# Substitutions in an antibody Fv against Costars family protein At4g33640

The target is the Arabidopsis Costars family protein At4g33640.

Target sequence (residues written without a prefix): MNVDEEIQKLEEEIHRLGSRQTDGSYKVTFGVLFNDDRCANIFEALVGTLRAAKKRKIVAFEGELLLQGVHDKVEITLRPTPPPPQAAAATAASS

Starting Fv (heavy chain H: and light chain L:, each numbered sequentially): VH: QITLKESGPTLVKPTQTLTLTCTFSGFSLTYRLEIISWIRQPPGKALEWLASIYLSGSNWYNPSLKSRLTVTKDTSKNQVVLTMTNMDPVDTATYYCARMLIGDFDYWGQGTLVTVSS VL: DIQMTQSPSSLSTSVGDRVTITCRASQDINYSVAWYQQKPGKAPKLLIYDASKLQSGVASRFSGSGSGTDFTFTISSLQPEDVATYFCQQDYKFPITFGQGTKLEIK

Predicted structure:
């Protein structure tokens, strides 16, 4: 599975396991992702996939290290795919 | 334009397996997370989410019904298929397929009433 | 699982009246509520999302408000075509859950 496919699966799993935020993002802790049986079967190197997604600004999290047992409470944020409401305002103006 | 339509049997006997097909078209989505969901509504009762499938193929189920549900897709036909095993009279409901976008169901099929009786 | 408790279960009022329906979540769900209209024999129609945002093509007499656990849906001036069942839905996290509905009738 290539990096693009892994990041797509990561987005789906954060959406499945996470909670929706007011800006349309989703949040889940690193511990929840790491300990999920389905994620364990999907991702060979979950931390590598998370770092690649962070570099692409698809996810956000504090710090550079994600160690099991130490960083389980670190929040992983899936950013919204389309921009929030300002895109809707632009569409309304064009009509 | 986006449309969804449910098809399948309207009457099944207890213990039989229900198979419903959702045929969809017109998806021109701006979001990466494209989801088709199955939702049912017993007569006079609240809606109940059953299952979801991403158009990429990942799927998941209502935990209370997980052992009885399977959802799959057939991309060559623009179809999503729900299978529900061991049907019981309490499963009598209108079954809908709907598109979920950012957690909301913005397009719904017309629904199909499935009656489970001897 | 998040329970959505809706009230009243039914409501009968006059054309032109203000209608208010409430929905309470069993936990804090921020603004993650949608409101639907369902006419007999028809699929639900999305009216309000994110507690207060009007879906495209929906009349401006429909509105929503609230955050946290308590949410309100309002029809500012009831029209005859608004006879339907209305219900809330949380989209905060899976499993997705719905309120029991409020049947709205005209006297």
């Amino acid at each position: 599975m290539n990096v693009d496919e892994e990041i797509q699966k990561l987005e789906e799993e954060i959406h499945r396991l996470g909670s929706r935020q007011t800006d349309g993002s989703y949040k889940v802790t690193f511990g929840v992702l790491f300990n999920d049986d389905r994620c364990a079967n999907i991702f060979e190197a979950l931390v590598g996939t998370l770092r690649a997604a962070k570099k692409r600004k698809i996810v956000a999290f504090e710090g550079e290290l994600l160690l099991q047992g130490v960083h389980d409470k670190v929040e992983i944020t899936l950013r919204p795919t389309p921009p929030p409401p300002q895109a809707a305002a632009a569409t309304a103006a064009s009509s | 334009q986006i449309t969804l339509k449910e098809s399948g049997p309207t009457l099944v006997k207890p213990t039989q397996t229900l198979t419903l097909t959702c045929t969809f078209s017109g998806f021109s989505l701006t979001y990466r997370l494209e989801i088709i969901s199955w939702i049912r509504q017993p007569p006079g009762k609240a809606l109940e989410w059953l299952a979801s499938i991403y158009l990429s193929g990942s799927n998941w189920y209502n935990p209370s019904l997980k052992s009885r549900l399977t959802v799959t897709k057939d991309t060559s036909k623009n179809q999503v298929v729900l299978t529900m095993t061991n049907m019981d009279p309490v499963d009598t409901a209108t079954y809908y397929c709907a598109r979920m976008l950012i957690g909301d169901f913005d397009y719904w099929g017309q629904g199909t009433l499935v009656t489970v009786s001897s | 699982d998040i329970q959505m408790t809706q009230s009243p279960s039914s409501l009968s009022t006059s054309v032109g009246d203000r209608v208010t329906i409430t929905c309470r979540a069993s936990q804090d769900i921020n603004y993650s509520v949608a409101w639907y209209q369902q006419k007999p024999g028809k699929a639900p129609k999305l009216l309000i999302y994110d507690a207060s945002k009007l879906q495209s093509g929906v009349a401006s007499r429909f509105s929503g408000s609230g955050s946290g656990t308590d949410f309100t849906f309002t029809i500012s001036s009831l029209q005859p075509e608004d006879v339907a069942t209305y219900f809330c839905q949380q989209d905060y996290k899976f499993p997705i859950t719905f309120g029991q509905g409020t049947k709205l009738e005209i006297k």

Every structure and change in binding described here is predicted by computation rather than measured.

## Trial 1: H:Y54W + H:I102G + L:N30S

Predicted affinity falls far below that of the starting design with these substitutions. Originally, H:Y54 lies against E12 and H15 and hydrogen-bonds to H15, while the H:I102 backbone bonds to R20. L:N30 bonds to the R20 backbone and touches T22. The variant cannot be placed reliably on the target, and the effects of its substitutions cannot be separated.

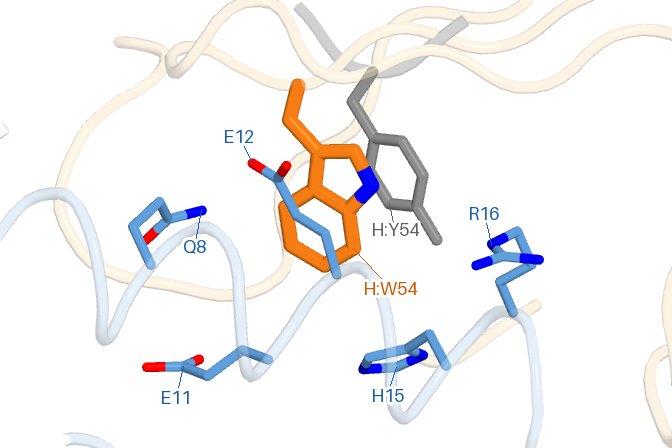
H:Y54W is shown near E12, H15 and R16, with the old side chain gray, the new one orange and target residues blue. These views use one predicted model apiece and draw its polar contacts as dashes; the text counts only contacts that most of the models share.

## Trial 2: L:Y92L

The calculation strongly disfavors L:Y92L relative to the starting design. The tyrosine rests against S19 and R20 and makes a backbone-to-backbone hydrogen bond with R20. With leucine, no dependable complex emerges. Leucine has the same backbone groups, so the aromatic ring may be what holds this loop in position to use them.

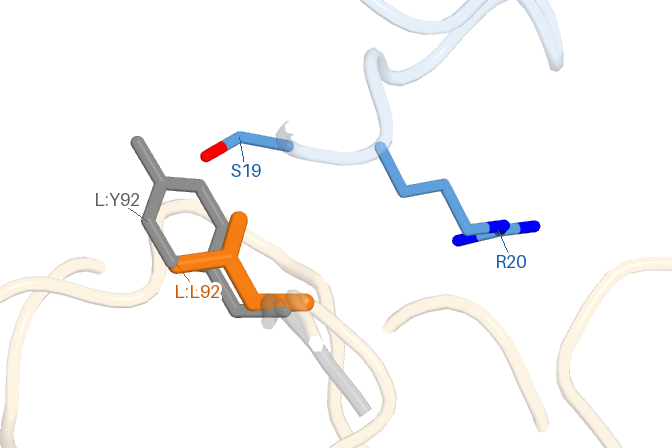
L:Y92L is shown beside target S19 and R20.

## Trial 3: H:W60F

Predicted affinity rises with H:W60F, making this the best design so far. In the second heavy-chain loop, tryptophan contacts the helical residues H15 and R16, whereas phenylalanine contacts only R16. The smaller ring may fit more comfortably while still offering arginine a flat, nonpolar face. A longer list of contacts does not always mean a better fit.

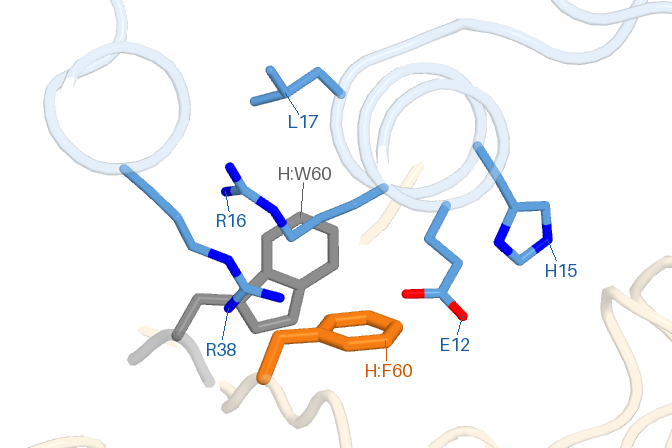
H:W60F is shown with target H15, R16 and R38.

## Trial 4: H:G26S + H:F60Y + L:Q55G

This combination has lower predicted affinity than the best design so far. H:Y60 keeps the contact with R16, which L:F94 now also reaches. Neither H:26 nor L:55 touches the target consistently, before or after. The contacts do not explain the decline, which could come from the added hydroxyl or from altered loop shapes.

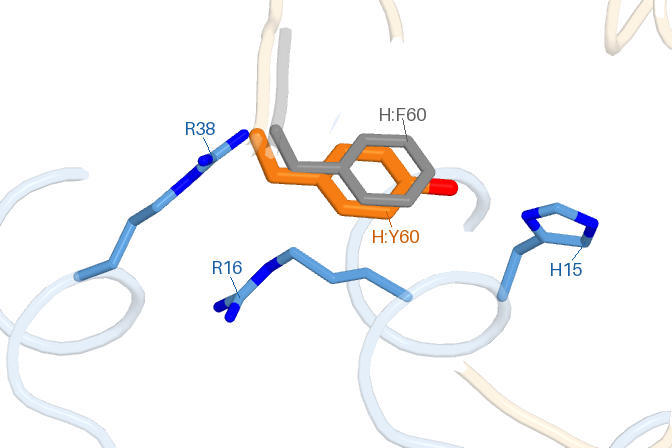
H:F60Y is shown near target H15, R16 and R38.

## Trial 5: H:F60R + H:R99F + L:Y31Q

Predicted affinity falls steeply when these changes are combined. Beforehand, H:F60 lies against R16 and L:Y31 against T22, while H:R99 has no persistent target contact. Afterward, the model finds no reliable binding arrangement. Repulsion between H:R60 and the target's R16 and R38 is plausible, but the other substitutions could matter as much.

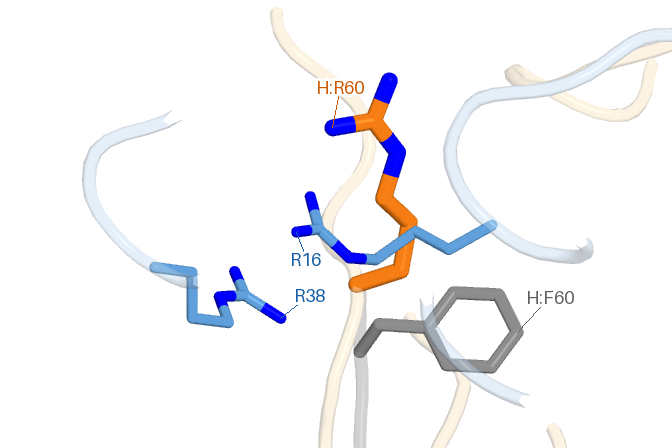
H:F60R is shown beside target R16 and R38.

## Trial 6: H:Y31M

H:Y31M leaves predicted affinity essentially unchanged and is not kept. In the best design so far, this tyrosine hydrogen-bonds to the T81 backbone and lies along P82, P83 and P84. Methionine retains only the P84 contact. Meanwhile, H:I102 gains a backbone hydrogen bond to H15 and a contact with Y26, which may offset the loss.

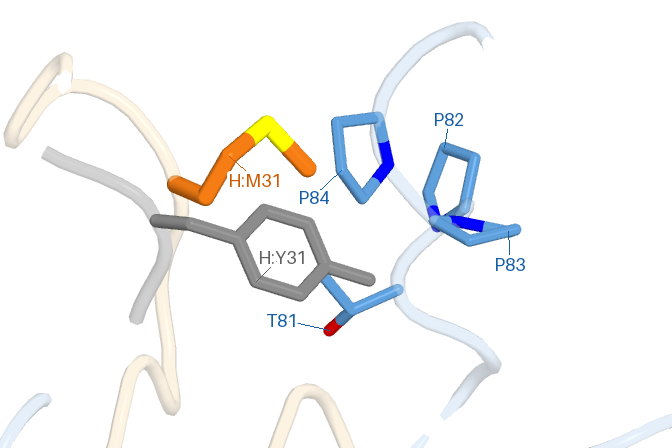
H:Y31M is shown along the target loop from T81 to P84.

## Trial 7: H:Y54N + L:S32D + L:Y92L

Predicted affinity is far lower for this set. It removes the H:Y54 ring from E12 and H15 and the L:Y92 ring from S19 and R20, and adds a negative charge where L:S32 grazed R20. The resulting complex is too uncertain to interpret. L:Y92L was already damaging alone, so this says little about the aspartate.

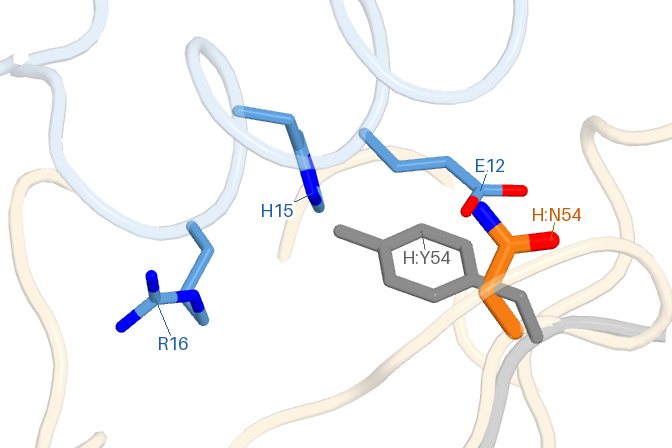
H:Y54N is overlaid on the earlier design's pose, near target E12, H15 and R16.

## Trial 8: H:Y54L

With H:Y54L alone, predicted affinity falls sharply. Tyrosine sits against E12 and H15 and hydrogen-bonds to H15 and the E12 backbone. The leucine variant has no trustworthy placement on the target. Leucine offers neither an aromatic face nor a polar group, suggesting that nonpolar bulk is not enough beside this helix.

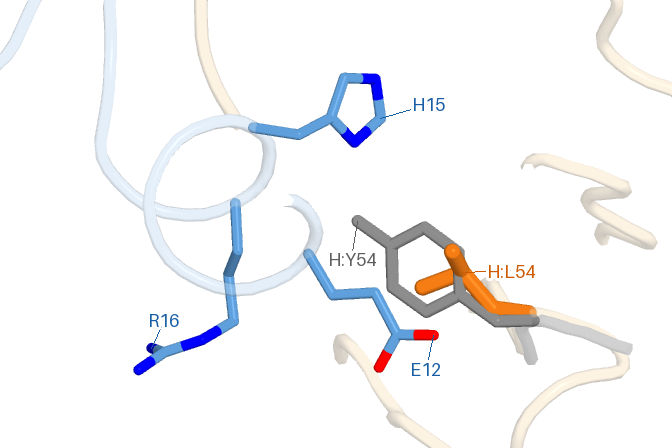
H:Y54L is superimposed on the earlier design's pose, with target E12, H15 and R16.

## Trial 9: H:I35L + H:I102L + L:I96A

The calculation favors this combination, which joins H:W60F in the best design so far. H:L35 brushes H15, where isoleucine made no lasting contact, and H:L102 keeps its predecessor's contact with P83. L:96 has no steady contact in either form, but nearby L:F94 gains one with R16. These nonpolar changes may help the loops settle against the helix, though none can be credited individually.

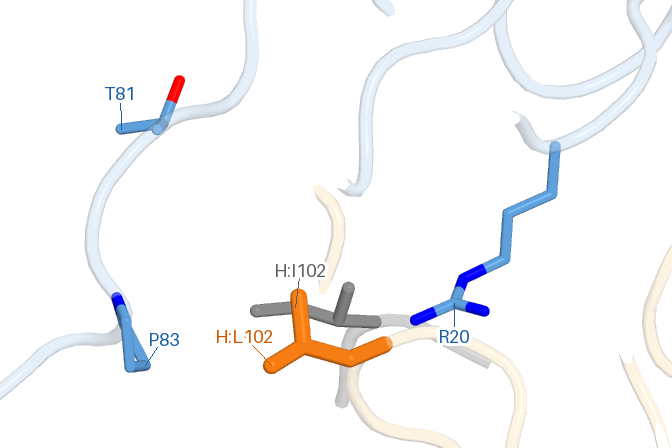
H:I102L is shown with target R20, T81 and P83.

## Trial 10: H:Y54N

H:Y54N gives much lower predicted affinity than the best design so far. The tyrosine packs and hydrogen-bonds at E12 and H15, while the asparagine variant yields no convincing complex. Asparagine can form hydrogen bonds, but it is short and lacks a ring. Taken with H:Y54L, this suggests that the site needs reach, packing and polarity together.

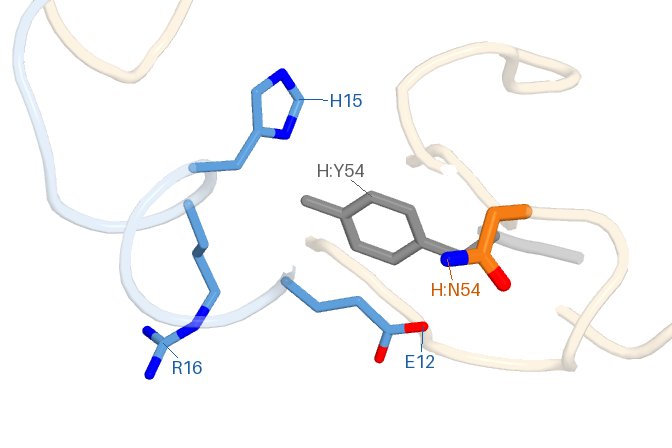
H:Y54N is laid onto the earlier design's pose, beside target E12, H15 and R16.

## Trial 11: H:L55G + H:D104R + L:Y31K

Predicted affinity is higher with these substitutions, and all are carried forward. The local contacts do not explain why. H:55 has no steady target contact before or after, H:R104 brings positive charge near R20 where aspartate made no lasting contact, and L:K31 only grazes T22, against which tyrosine had rested. L:Y92 also stops packing against R20.

Elsewhere, H:Y31 gains hydrogen bonds to the backbone of P82 and P83, and H:R32 to that of R79. A small shift toward this target loop may outweigh the local costs, but the substitution responsible is unknown.

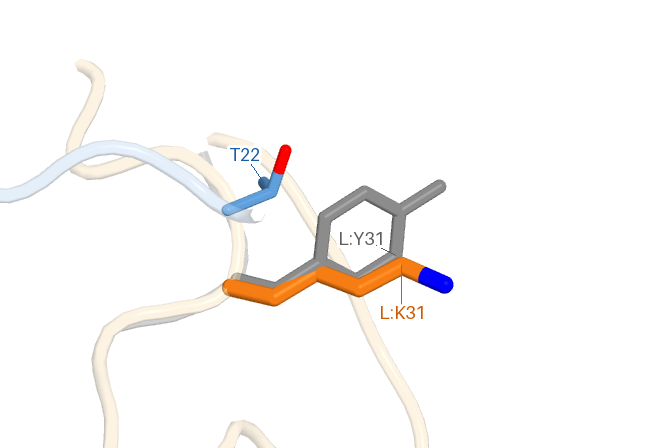
L:Y31K is shown next to target T22.

## Trial 12: H:L33V + H:Y54W + H:N59K

Against the best design so far, this set is heavily disfavored by the calculation. H:L33 had contacted E11, E12 and H15, but valine meets T81 instead. H:W54 still lies against E12 and H15 without tyrosine's hydrogen bonds, and H:K59 preserves the backbone bond to R38.

H:Y31 also loses its T81 contact and its bonds to P82 and P83. New backbone-mediated bonds linking L:S32 and L:D91 to R20 apparently cannot make up for the losses at the helix and proline-rich loop.

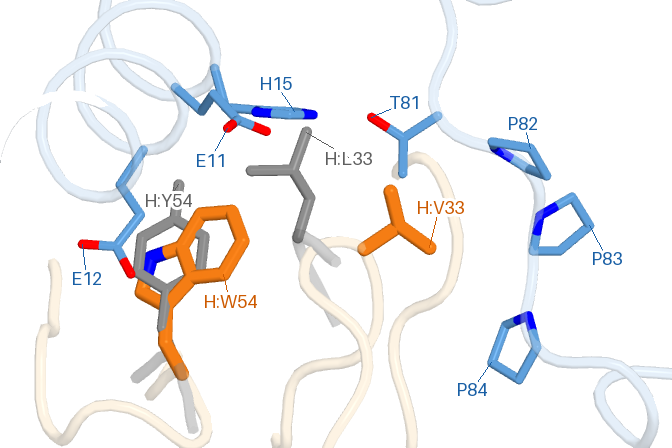
H:L33V and H:Y54W are shown with target E11, E12, H15 and T81 to P84.

## Trial 13: L:D91E + L:Y92Q + L:K93L

A large fall in predicted affinity follows these changes to the third light-chain loop. L:D91 had only light contact with R20, as did L:K93 with L17, G18 and S19. Between them, L:Y92 rested on S19 and bonded to the R20 backbone. The variant's binding geometry is unresolved. Losing the ring is a likely contributor, given trial 2, but is not isolated here.

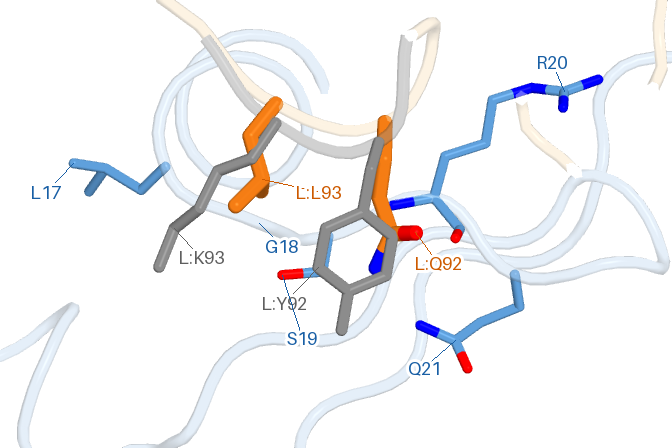
L:Y92Q and L:K93L are overlaid on the earlier design's pose, along target L17 to Q21.

## Trial 14: H:L33G + H:F60D + H:L102E

Predicted affinity is lower for this variant. Glycine gives up the contacts of H:L33 with E11, E12 and H15. H:E102 loses the backbone bond to R20 and only skims R20 and Y26. H:D60 still touches R16 and adds a salt bridge to R38.

H:Y31 trades its backbone partners P82 and P83 for T81, while H:R32 stops packing against T81. The new charge pair seems insufficient to repay what is lost.

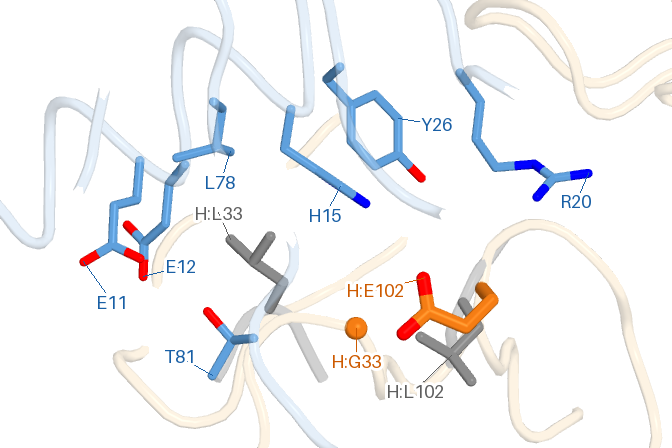
H:L33G and H:L102E are shown near target E11, E12, H15, R20 and Y26.

## Trial 15: H:Y54W + H:L102I + L:D91A

The calculation disfavors this combination by a wide margin. It replaces the tyrosine at E12 and H15, the leucine whose backbone bonds to R20, and an aspartate that just reaches R20. No reliable complex is available for comparison. Every variant containing H:Y54W has fared very poorly, which casts suspicion on tryptophan, although it always came with other changes.

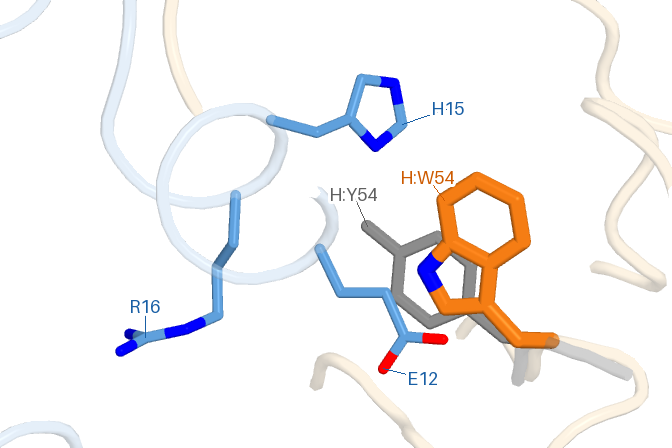
H:Y54W is superimposed on the earlier design's pose, near target E12, H15 and R16.

## Trial 16: H:L35Y

Predicted affinity falls with H:L35Y. Leucine and tyrosine both sit against H15. Elsewhere, L:Y92 regains its packing against R20, while H:R32 loses its hydrogen bond to T81. The larger ring may nudge the first heavy-chain loop out of position, though the contacts alone do not settle this.

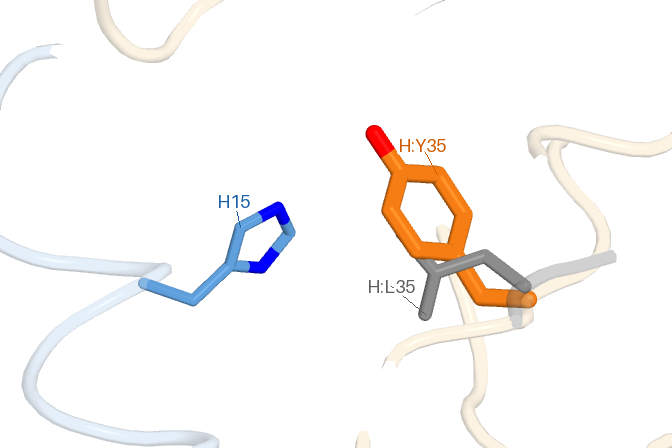
H:L35Y is shown beside target H15.

## The final design and what the predictions favor

The best design overall comes from trial 11 and carries H:I35L + H:L55G + H:W60F + H:I102L + H:D104R + L:Y31K + L:I96A. Its predicted affinity is far higher than that of the starting design, and its interface is modelled with confidence.

Final sequence: VH: QITLKESGPTLVKPTQTLTLTCTFSGFSLTYRLELISWIRQPPGKALEWLASIYGSGSNFYNPSLKSRLTVTKDTSKNQVVLTMTNMDPVDTATYYCARMLLGRFDYWGQGTLVTVSS VL: DIQMTQSPSSLSTSVGDRVTITCRASQDINKSVAWYQQKPGKAPKLLIYDASKLQSGVASRFSGSGSGTDFTFTISSLQPEDVATYFCQQDYKFPATFGQGTKLEIK

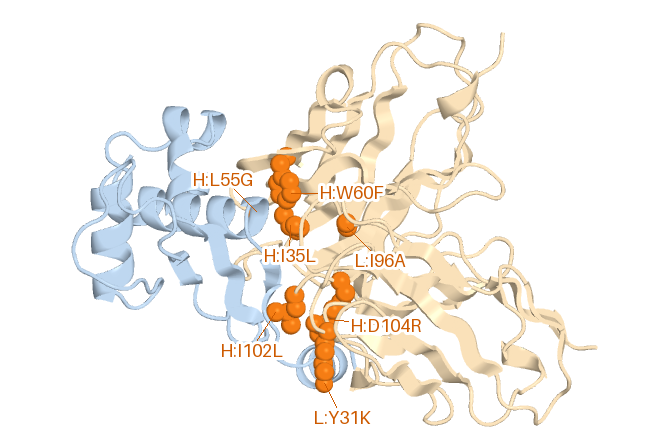
The final complex shows the target in pale blue and the binder in pale orange, with side chains that differ from the start as orange spheres.

Along the target helix, the predictions favor tyrosine at H:54, combining an aromatic face with hydrogen bonds at E12 and H15. They prefer phenylalanine to tryptophan at H:60 and leucine to tyrosine at H:35. Leucine at H:33 also appears useful, though it was only changed in combinations. Around this core, H:R32 pairs with E11, the small hydroxyl side chains of H:S56 and H:S58 bond to E12, and L:F94 covers H15 and R16.

At S19 and R20, the predictions favor keeping the aromatic L:Y92, alongside hydrogen bonds from L:N30 and the H:L102 backbone and a salt bridge from the acidic L:D50. The proline-rich loop seems more forgiving, since methionine matched tyrosine at H:31 in an earlier design.

The calculations argue against replacing H:Y54 or L:Y92 and, less directly, against shortening H:L33 or putting a charge at H:60. They favor keeping the aromatic anchors and adjusting the fit around them.